A minibinder for a Corynebacterium enoyl-CoA hydratase/isomerase family protein, swap by swap

The target is an enoyl-CoA hydratase/isomerase family protein from Corynebacterium; the sequence shown may be one domain of it.

Target sequence: MKYQLESCNPTSLVACVEMFRRAAEVDLRTALDNELAVGSALRREPNFAEGVRAVLIDKDRTPKFRPDNAAEVDVEKWRALLK

Starting binder, the first parent: SDELIRRYINAVRDAIENIEEQLEEKSDEEVSPANKALFREFLELLKEARAKLREALNSKDPAIRRRLAKYMAKFIFAMYFVFGEDPEAFVASN

Predicted starting complex, target first:
Amino acid sequence: MKYQLESCNPTSLVACVEMFRRAAEVDLRTALDNELAVGSALRREPNFAEGVRAVLIDKDRTPKFRPDNAAEVDVEKWRALLK
Amino acid sequence: SDELIRRYINAVRDAIENIEEQLEEKSDEEVSPANKALFREFLELLKEARAKLREALNSKDPAIRRRLAKYMAKFIFAMYFVFGEDPEAFVASN
Repeated sequence: MKYQLESCNPTSLVACVEMFRRAAEVDLRTALDNELAVGSALRREPNFAEGVRAVLIDKDRTPKFRPDNAAEVDVEKWRALLK
Repeated sequence: SDELIRRYINAVRDAIENIEEQLEEKSDEEVSPANKALFREFLELLKEARAKLREALNSKDPAIRRRLAKYMAKFIFAMYFVFGEDPEAFVASN
């Protein structure tokens, strides 16, 4: 199975990396609570709907993410969700 | 079960190899330098997860095996939200 890096959601990647790092510092229950909190927030992001549009609705596989660059993602927003 | 742990180890290995291959192949126009740097950080985290899964497979210590749930859950989350993949199909397909 093969996915393309240029089609990945940068907001999700930032949130995931931050969550992974925090998970090493906390117990299992806290790590799973954080995962739920981050997942809920990601589902509310406009980029989530765009990913669904590109893959499932219009099937053009060309998502137009905003931001499309990880440097423009507000990392502190995602860190603030983590216990 | 040991079989499930092995499937996750294989799936994580496949993810690592795919990301490494594409970071080598893709231009900065295809994947921005900032996105590439973040994928490299993600790779380090996946390698740590794989090491923990291997430790759990080789251990009889229940505490070590219980911790693997955390790493399996994190990998499932990543496949879904980062790559848009069905994690059950991804793990089953290996």

The structures and the binding outcomes described here are all computed predictions; nothing has been measured.

1. The first candidate carries the swap E85D, in the loop that follows binder helix 3. It ranks about the same as the parent, which stays in place. In the parent, E85 packs against target Y3; D85 leaves Y3 and rests on target M1 instead. The acid is kept and only its reach is shortened, so one edge contact is probably traded for another of similar worth.

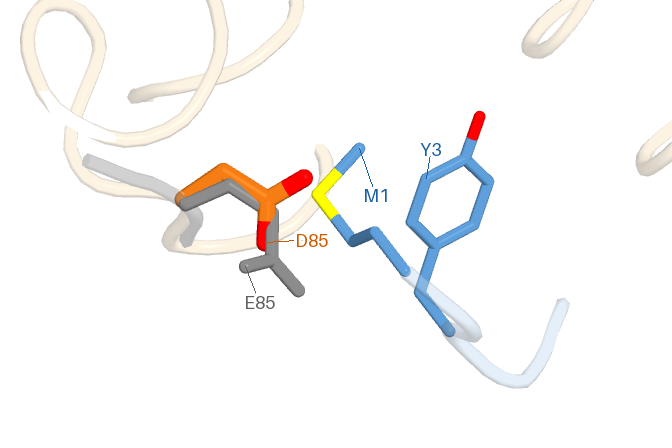
Close-up of E85D with target residues M1 and Y3; the old side chain is gray, the new one orange and the target blue. Here and below, any dashes link polar atoms that lie close in one sampled model; the discussion ignores those that don't recur across predictions.

2. The next swap is F39E, on binder helix 2. This candidate ranks worse, and the parent is kept. F39 sits against target L5, C8 and L13, a largely nonpolar patch, whereas E39 keeps only L5. Contacts also thin out on helix 1 and just after it: Q22 loses its hydrogen bond to the backbone of Y3, L23 its packing on L5, and K26 its hydrogen bond to Q4. A likely reason is that a charged side chain pays a price for sitting among greasy neighbors, and gains no partner here to offset it.

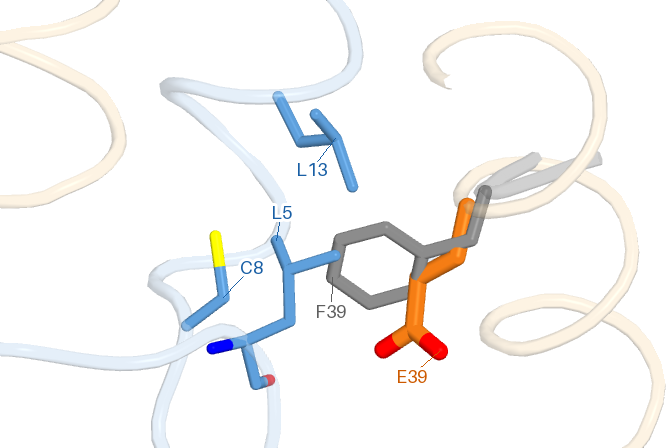
Close-up of F39E with target residues L5, C8 and L13.

3. A73E places an acid on binder helix 3. The candidate ranks about the same, and the parent does not change. A73 is only marginally in touch with target L32 and E35. E73 comes near E35, and two negative charges close together should repel. Any such penalty appears small in the model, perhaps because the site lies at the margin of the contact surface.

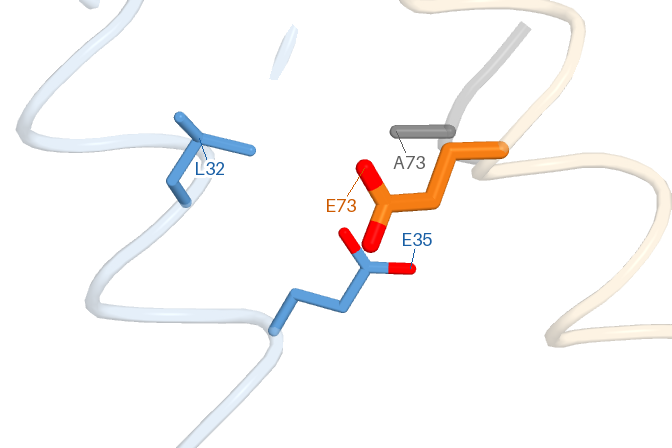
Close-up of A73E with target residues L32 and E35.

4. E85Q returns to the loop after helix 3, this time removing the charge while nearly preserving the size. By the model, the candidate is about as likely to bind as the parent, which remains. Q85 packs on target Y3 just as E85 does. The negative charge has no charged partner listed on the target, so its loss plausibly costs little.

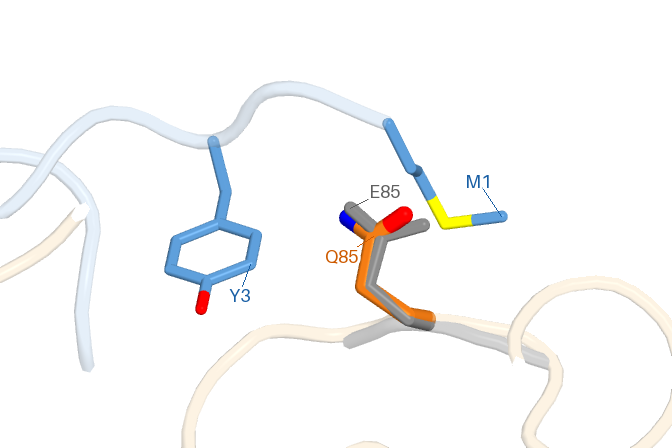
Close-up of E85Q with target residues M1 and Y3.

5. V82I enlarges a nonpolar side chain on binder helix 3. The modelled interface improves, and this candidate becomes the new parent. V82 packs on target C8, S12, L13 and C16. I82 keeps the last three, gives up C8, and its backbone now hydrogen-bonds with the backbone of target N9. Nearby, F83 gains packing on L5, while N35 loses its hydrogen bond to the backbone of D68 and F90 its contact with M1. The extra carbon probably fills this mostly nonpolar site better, though the shifts around it may contribute too.

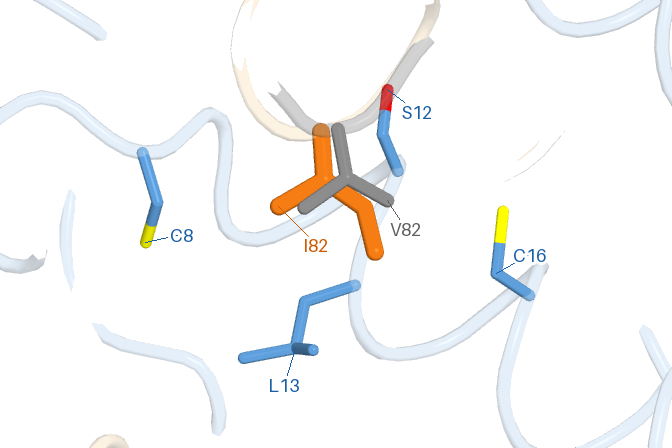
Close-up of V82I with target residues C8, S12, L13 and C16.

6. E85Q is tried again, now on the parent carrying I82. The candidate ranks about the same, and the parent stands. The contact is once more packing on target Y3, before and after. The new neighbor at position 82 does not make the model any more sensitive to charge at position 85.

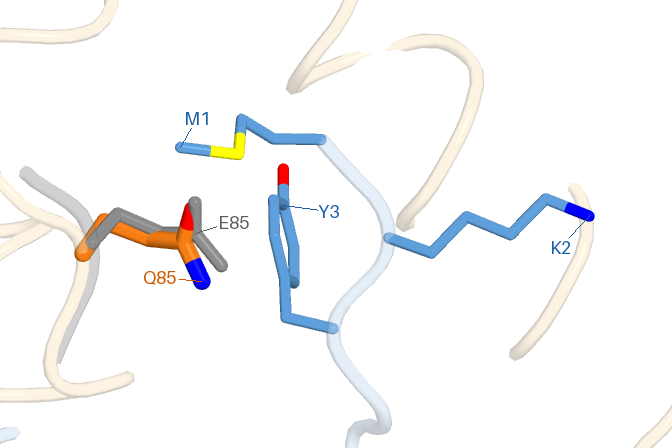
Close-up of E85Q, on the parent with I82, with target residues M1, K2 and Y3.

7. E85I puts a nonpolar, branched side chain at the same loop position. It too ranks level with the parent, which is retained. I85 holds the packing on target Y3 and adds M1. More nonpolar contact might be expected to help, but at this edge of the interface the gain is probably too small to shift the ranking.

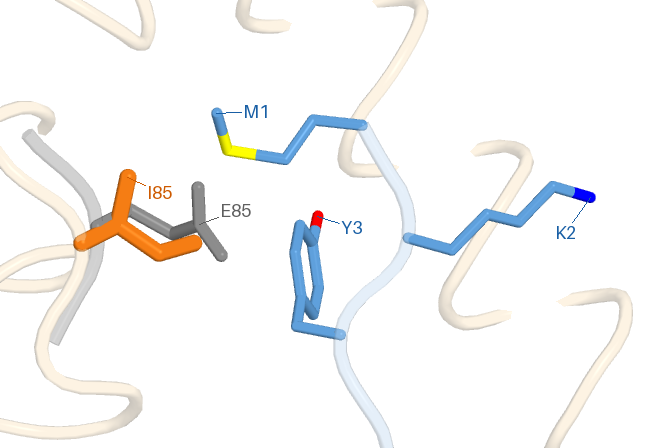
Close-up of E85I with target residues M1, K2 and Y3.

8. Y71R swaps an aromatic residue on binder helix 3 for a positively charged one. The candidate ranks worse, and the parent is kept. Y71 only grazes target A23 and A24, and R71 makes no lasting contact with the target at all. Elsewhere, F42 loses its packing on L13 and L45 its packing on V17, while S32, A34 and R67 pick up new contacts with N69, A70 and L28. Losing so faint a touch seems a thin explanation, and the contacts do not settle the cause.

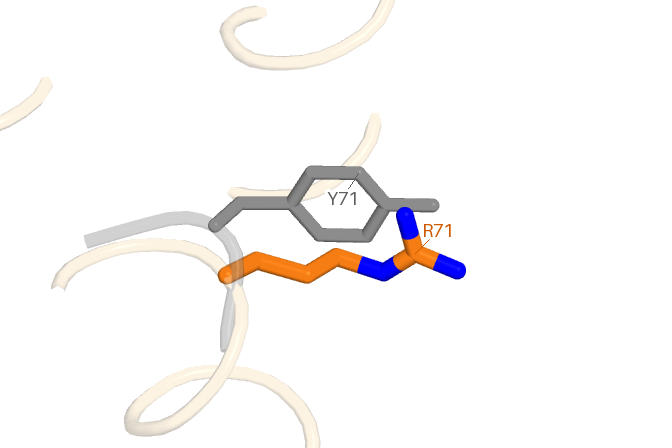
Close-up of Y71R, with the old binder laid onto the new pose; no target residue is close enough to be drawn.

9. F81H exchanges one aromatic ring for a smaller, more polar one on binder helix 3. The candidate ranks about the same, leaving the parent unchanged. F81 packs on target G39, L42, R43 and F48, and its backbone hydrogen-bonds to S12. H81 keeps that hydrogen bond and the packing on L42 and F48, but lets go of G39 and R43. N35 also regains its hydrogen bond to the backbone of D68. The retained aromatic character may be enough to hold this spot.

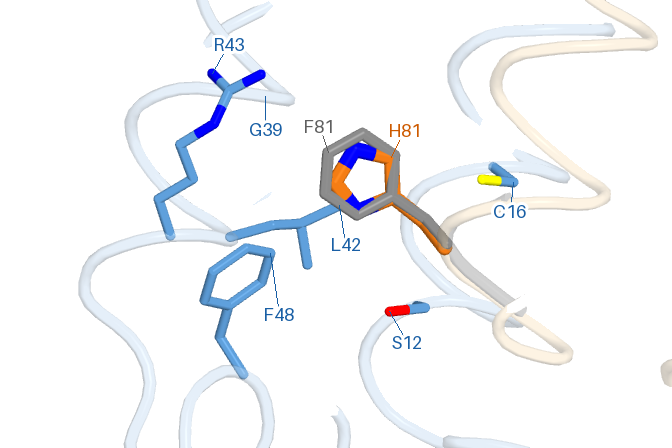
Close-up of F81H with target residues S12, C16, G39, L42, R43 and F48.

10. R66L replaces a charged residue near the start of binder helix 3 with a nonpolar one. There is no real change in ranking, and the parent carries on. R66 scarcely reaches target L28, while L66 packs on it. Leucine against leucine is a sensible match, but a single added contact at the rim probably weighs little.

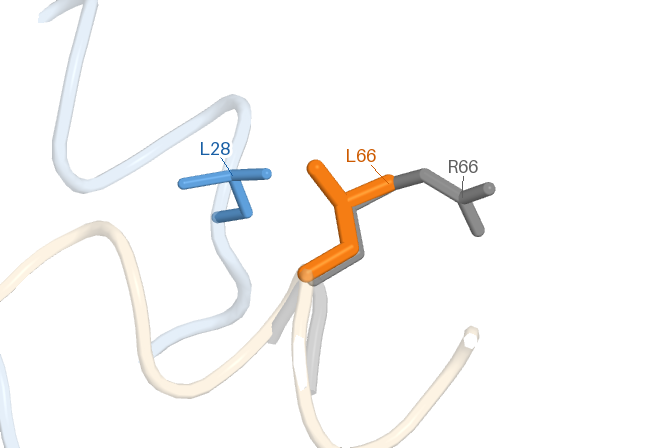
Close-up of R66L with target residue L28.

11. L46Y brings a larger, aromatic side chain to binder helix 2. The modelled interface deteriorates, so the parent stays. L46 is barely in reach of target F20, and Y46 packs on it firmly. Meanwhile K74 loses its packing on M19 and A31 and its hydrogen bond to the backbone of A31. The bulkier ring may fit poorly among its neighbors; the contact it gains does not, in any case, make up the difference.

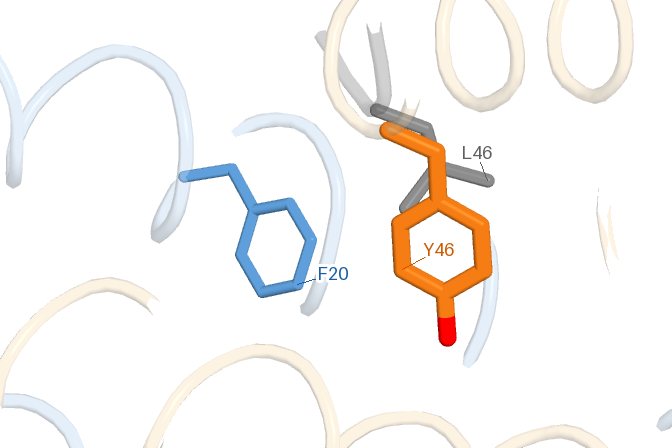
Close-up of L46Y with target residue F20.

12. Y71E tests an acid where the parent has tyrosine, on binder helix 3. This candidate ranks about the same, and the parent holds. Like R71, E71 has no steady contact with the target. K74 sheds the same contacts with M19 and A31 as it does beside Y46, yet the ranking does not fall, so those losses alone cannot account for the poorer result of L46Y. Likewise, the faint touch of Y71 on A23 and A24 appears dispensable, which leaves the drop with R71 unexplained.

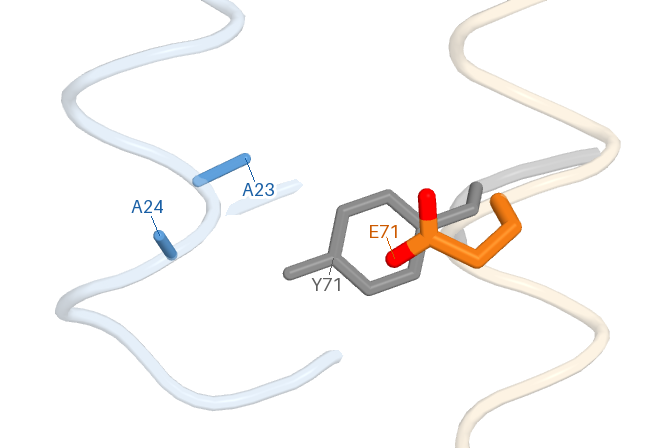
Close-up of Y71E with target residues A23 and A24.

13. L23F enlarges a nonpolar side chain on binder helix 1. The candidate ranks worse, and the parent is not replaced. Both L23 and F23 pack on target L5, so the direct contact survives. At a distance, F42 loses its packing on V17 and L38 gains A70. The likeliest reading is that the ring is too large for a site that leucine already suits.

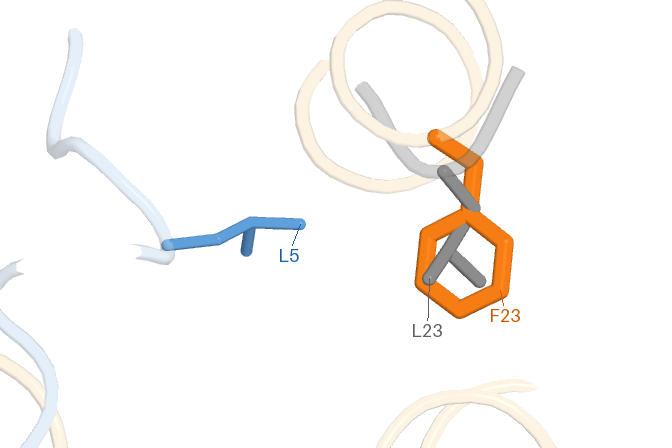
Close-up of L23F with target residue L5.

14. F83Y adds a single hydroxyl group to an aromatic residue near the end of binder helix 3. By the model this candidate is less likely to bind, and the parent remains. F83 packs on target Y3, L5 and C8; Y83 keeps Y3, loses L5 and C8, and turns up against M1. N18 and I19 on helix 1 also lose their packing on Y3 and L5. A polar hydroxyl is probably unwelcome in this largely nonpolar pocket.

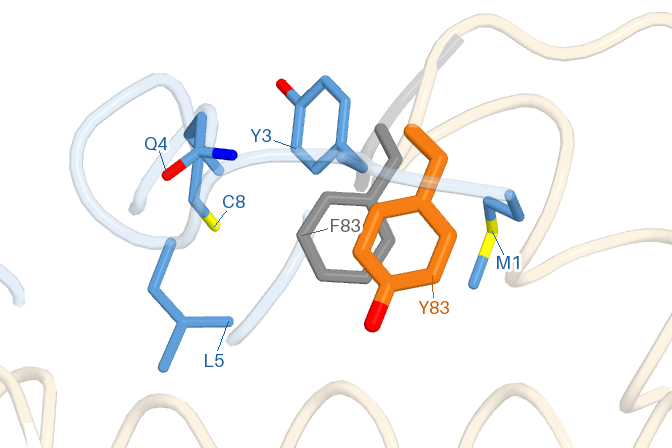
Close-up of F83Y with target residues M1, Y3, Q4, L5 and C8.

15. K74L trades a positive charge for a nonpolar side chain on binder helix 3. The candidate ranks better and becomes the parent, now with both I82 and L74. K74 forms a salt bridge with target E35, hydrogen-bonds to the backbone of A31, and packs on M19, F20, A23 and A31. L74 gives up the salt bridge and A31, keeps M19, F20 and A23, and packs on E35, to which its backbone also hydrogen-bonds. L46 gains packing on F20, and A69 on L28. Leucine probably suits the nonpolar surroundings well enough to outweigh the lost charge pairing.

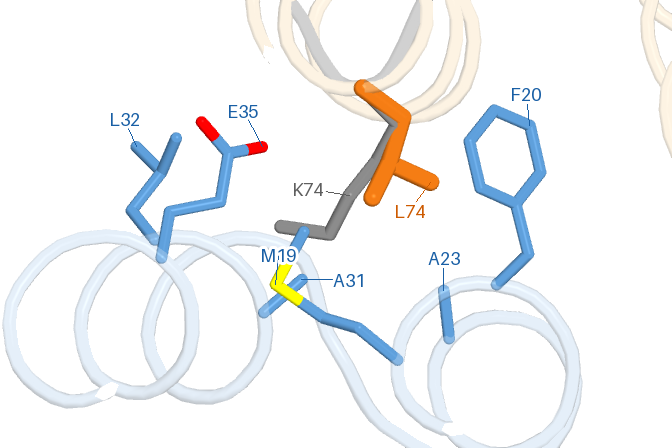
Close-up of K74L with target residues M19, F20, A23, A31, L32 and E35.

16. E85Q is now placed on the parent with I82 and L74. The candidate ranks about the same, and that parent is kept. Q85 packs on target Y3, as E85 does; F90 gains a contact with Y3 and L74 loses its packing on E35. Across three different parents, the model is indifferent to this loss of charge.

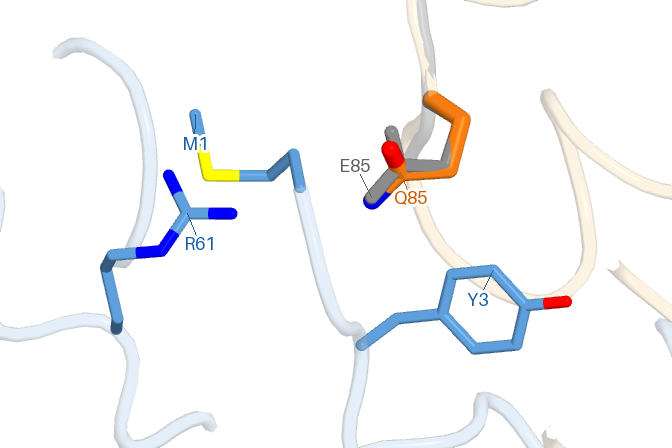
Close-up of E85Q, on the parent with I82 and L74, with target residues M1, Y3 and R61.

17. A73G removes a methyl group from binder helix 3. The candidate ranks about the same, and the parent is unchanged. A73 lies at the fringe of target L32 and E35, and G73 keeps only the faint approach to E35. The neighboring L74 loses its backbone hydrogen bond to E35. Glycine generally makes a helix more flexible, but any cost here is too small to show in the ranking.

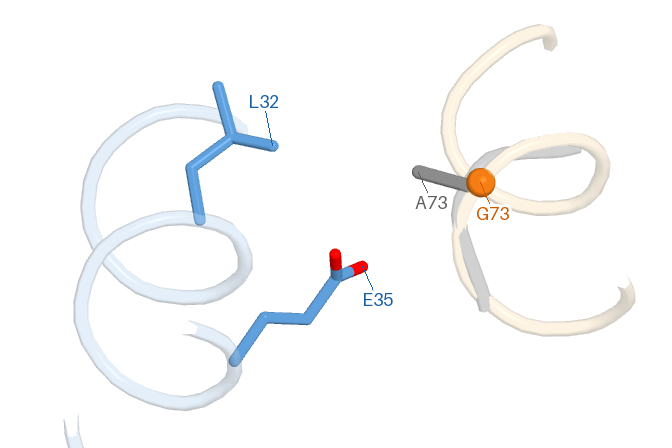
Close-up of A73G with target residues L32 and E35.

The overall best is the starting binder with V82I/K74L, which ranks better than the start and has a confidently predicted interface.

Final binder: SDELIRRYINAVRDAIENIEEQLEEKSDEEVSPANKALFREFLELLKEARAKLREALNSKDPAIRRRLAKYMALFIFAMYFIFGEDPEAFVASN

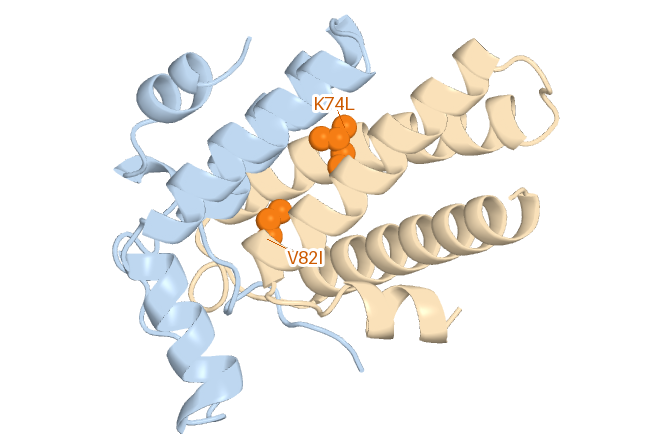
The whole final complex, target pale blue and binder pale orange, with the side chains that differ from the start as orange spheres.

What the predictions favor for this target is a nonpolar core framed by polar contacts. Binder helix 3 carries much of it. Position 82 favors isoleucine over valine against target S12, L13 and C16. Position 74 favors leucine over lysine beside M19, F20 and A23, even at the price of a salt bridge with E35. Position 83 wants phenylalanine, without a hydroxyl, against Y3, L5 and C8. Position 81 accepts either phenylalanine or histidine near L42 and F48.

On helices 1 and 2, position 39 wants a nonpolar side chain rather than an acid, and leucine is preferred to a larger ring at both 23 and 46. F77, which fills a broad pocket from C16 to L42, and the polar contacts made by Q22, K26, N35, E41 and K70 look worth keeping, but no swap tests them directly.

The margins are forgiving. Position 85 tolerates acidic, neutral and nonpolar side chains, position 73 takes glutamate or glycine, and position 66 takes leucine, all without a predicted gain. Position 71 accepts glutamate but not arginine, for reasons the contacts do not reveal. The things to avoid are a charge or an added hydroxyl in the nonpolar core, oversized rings where leucine already fits, and the assumption that one more contact must mean stronger predicted binding.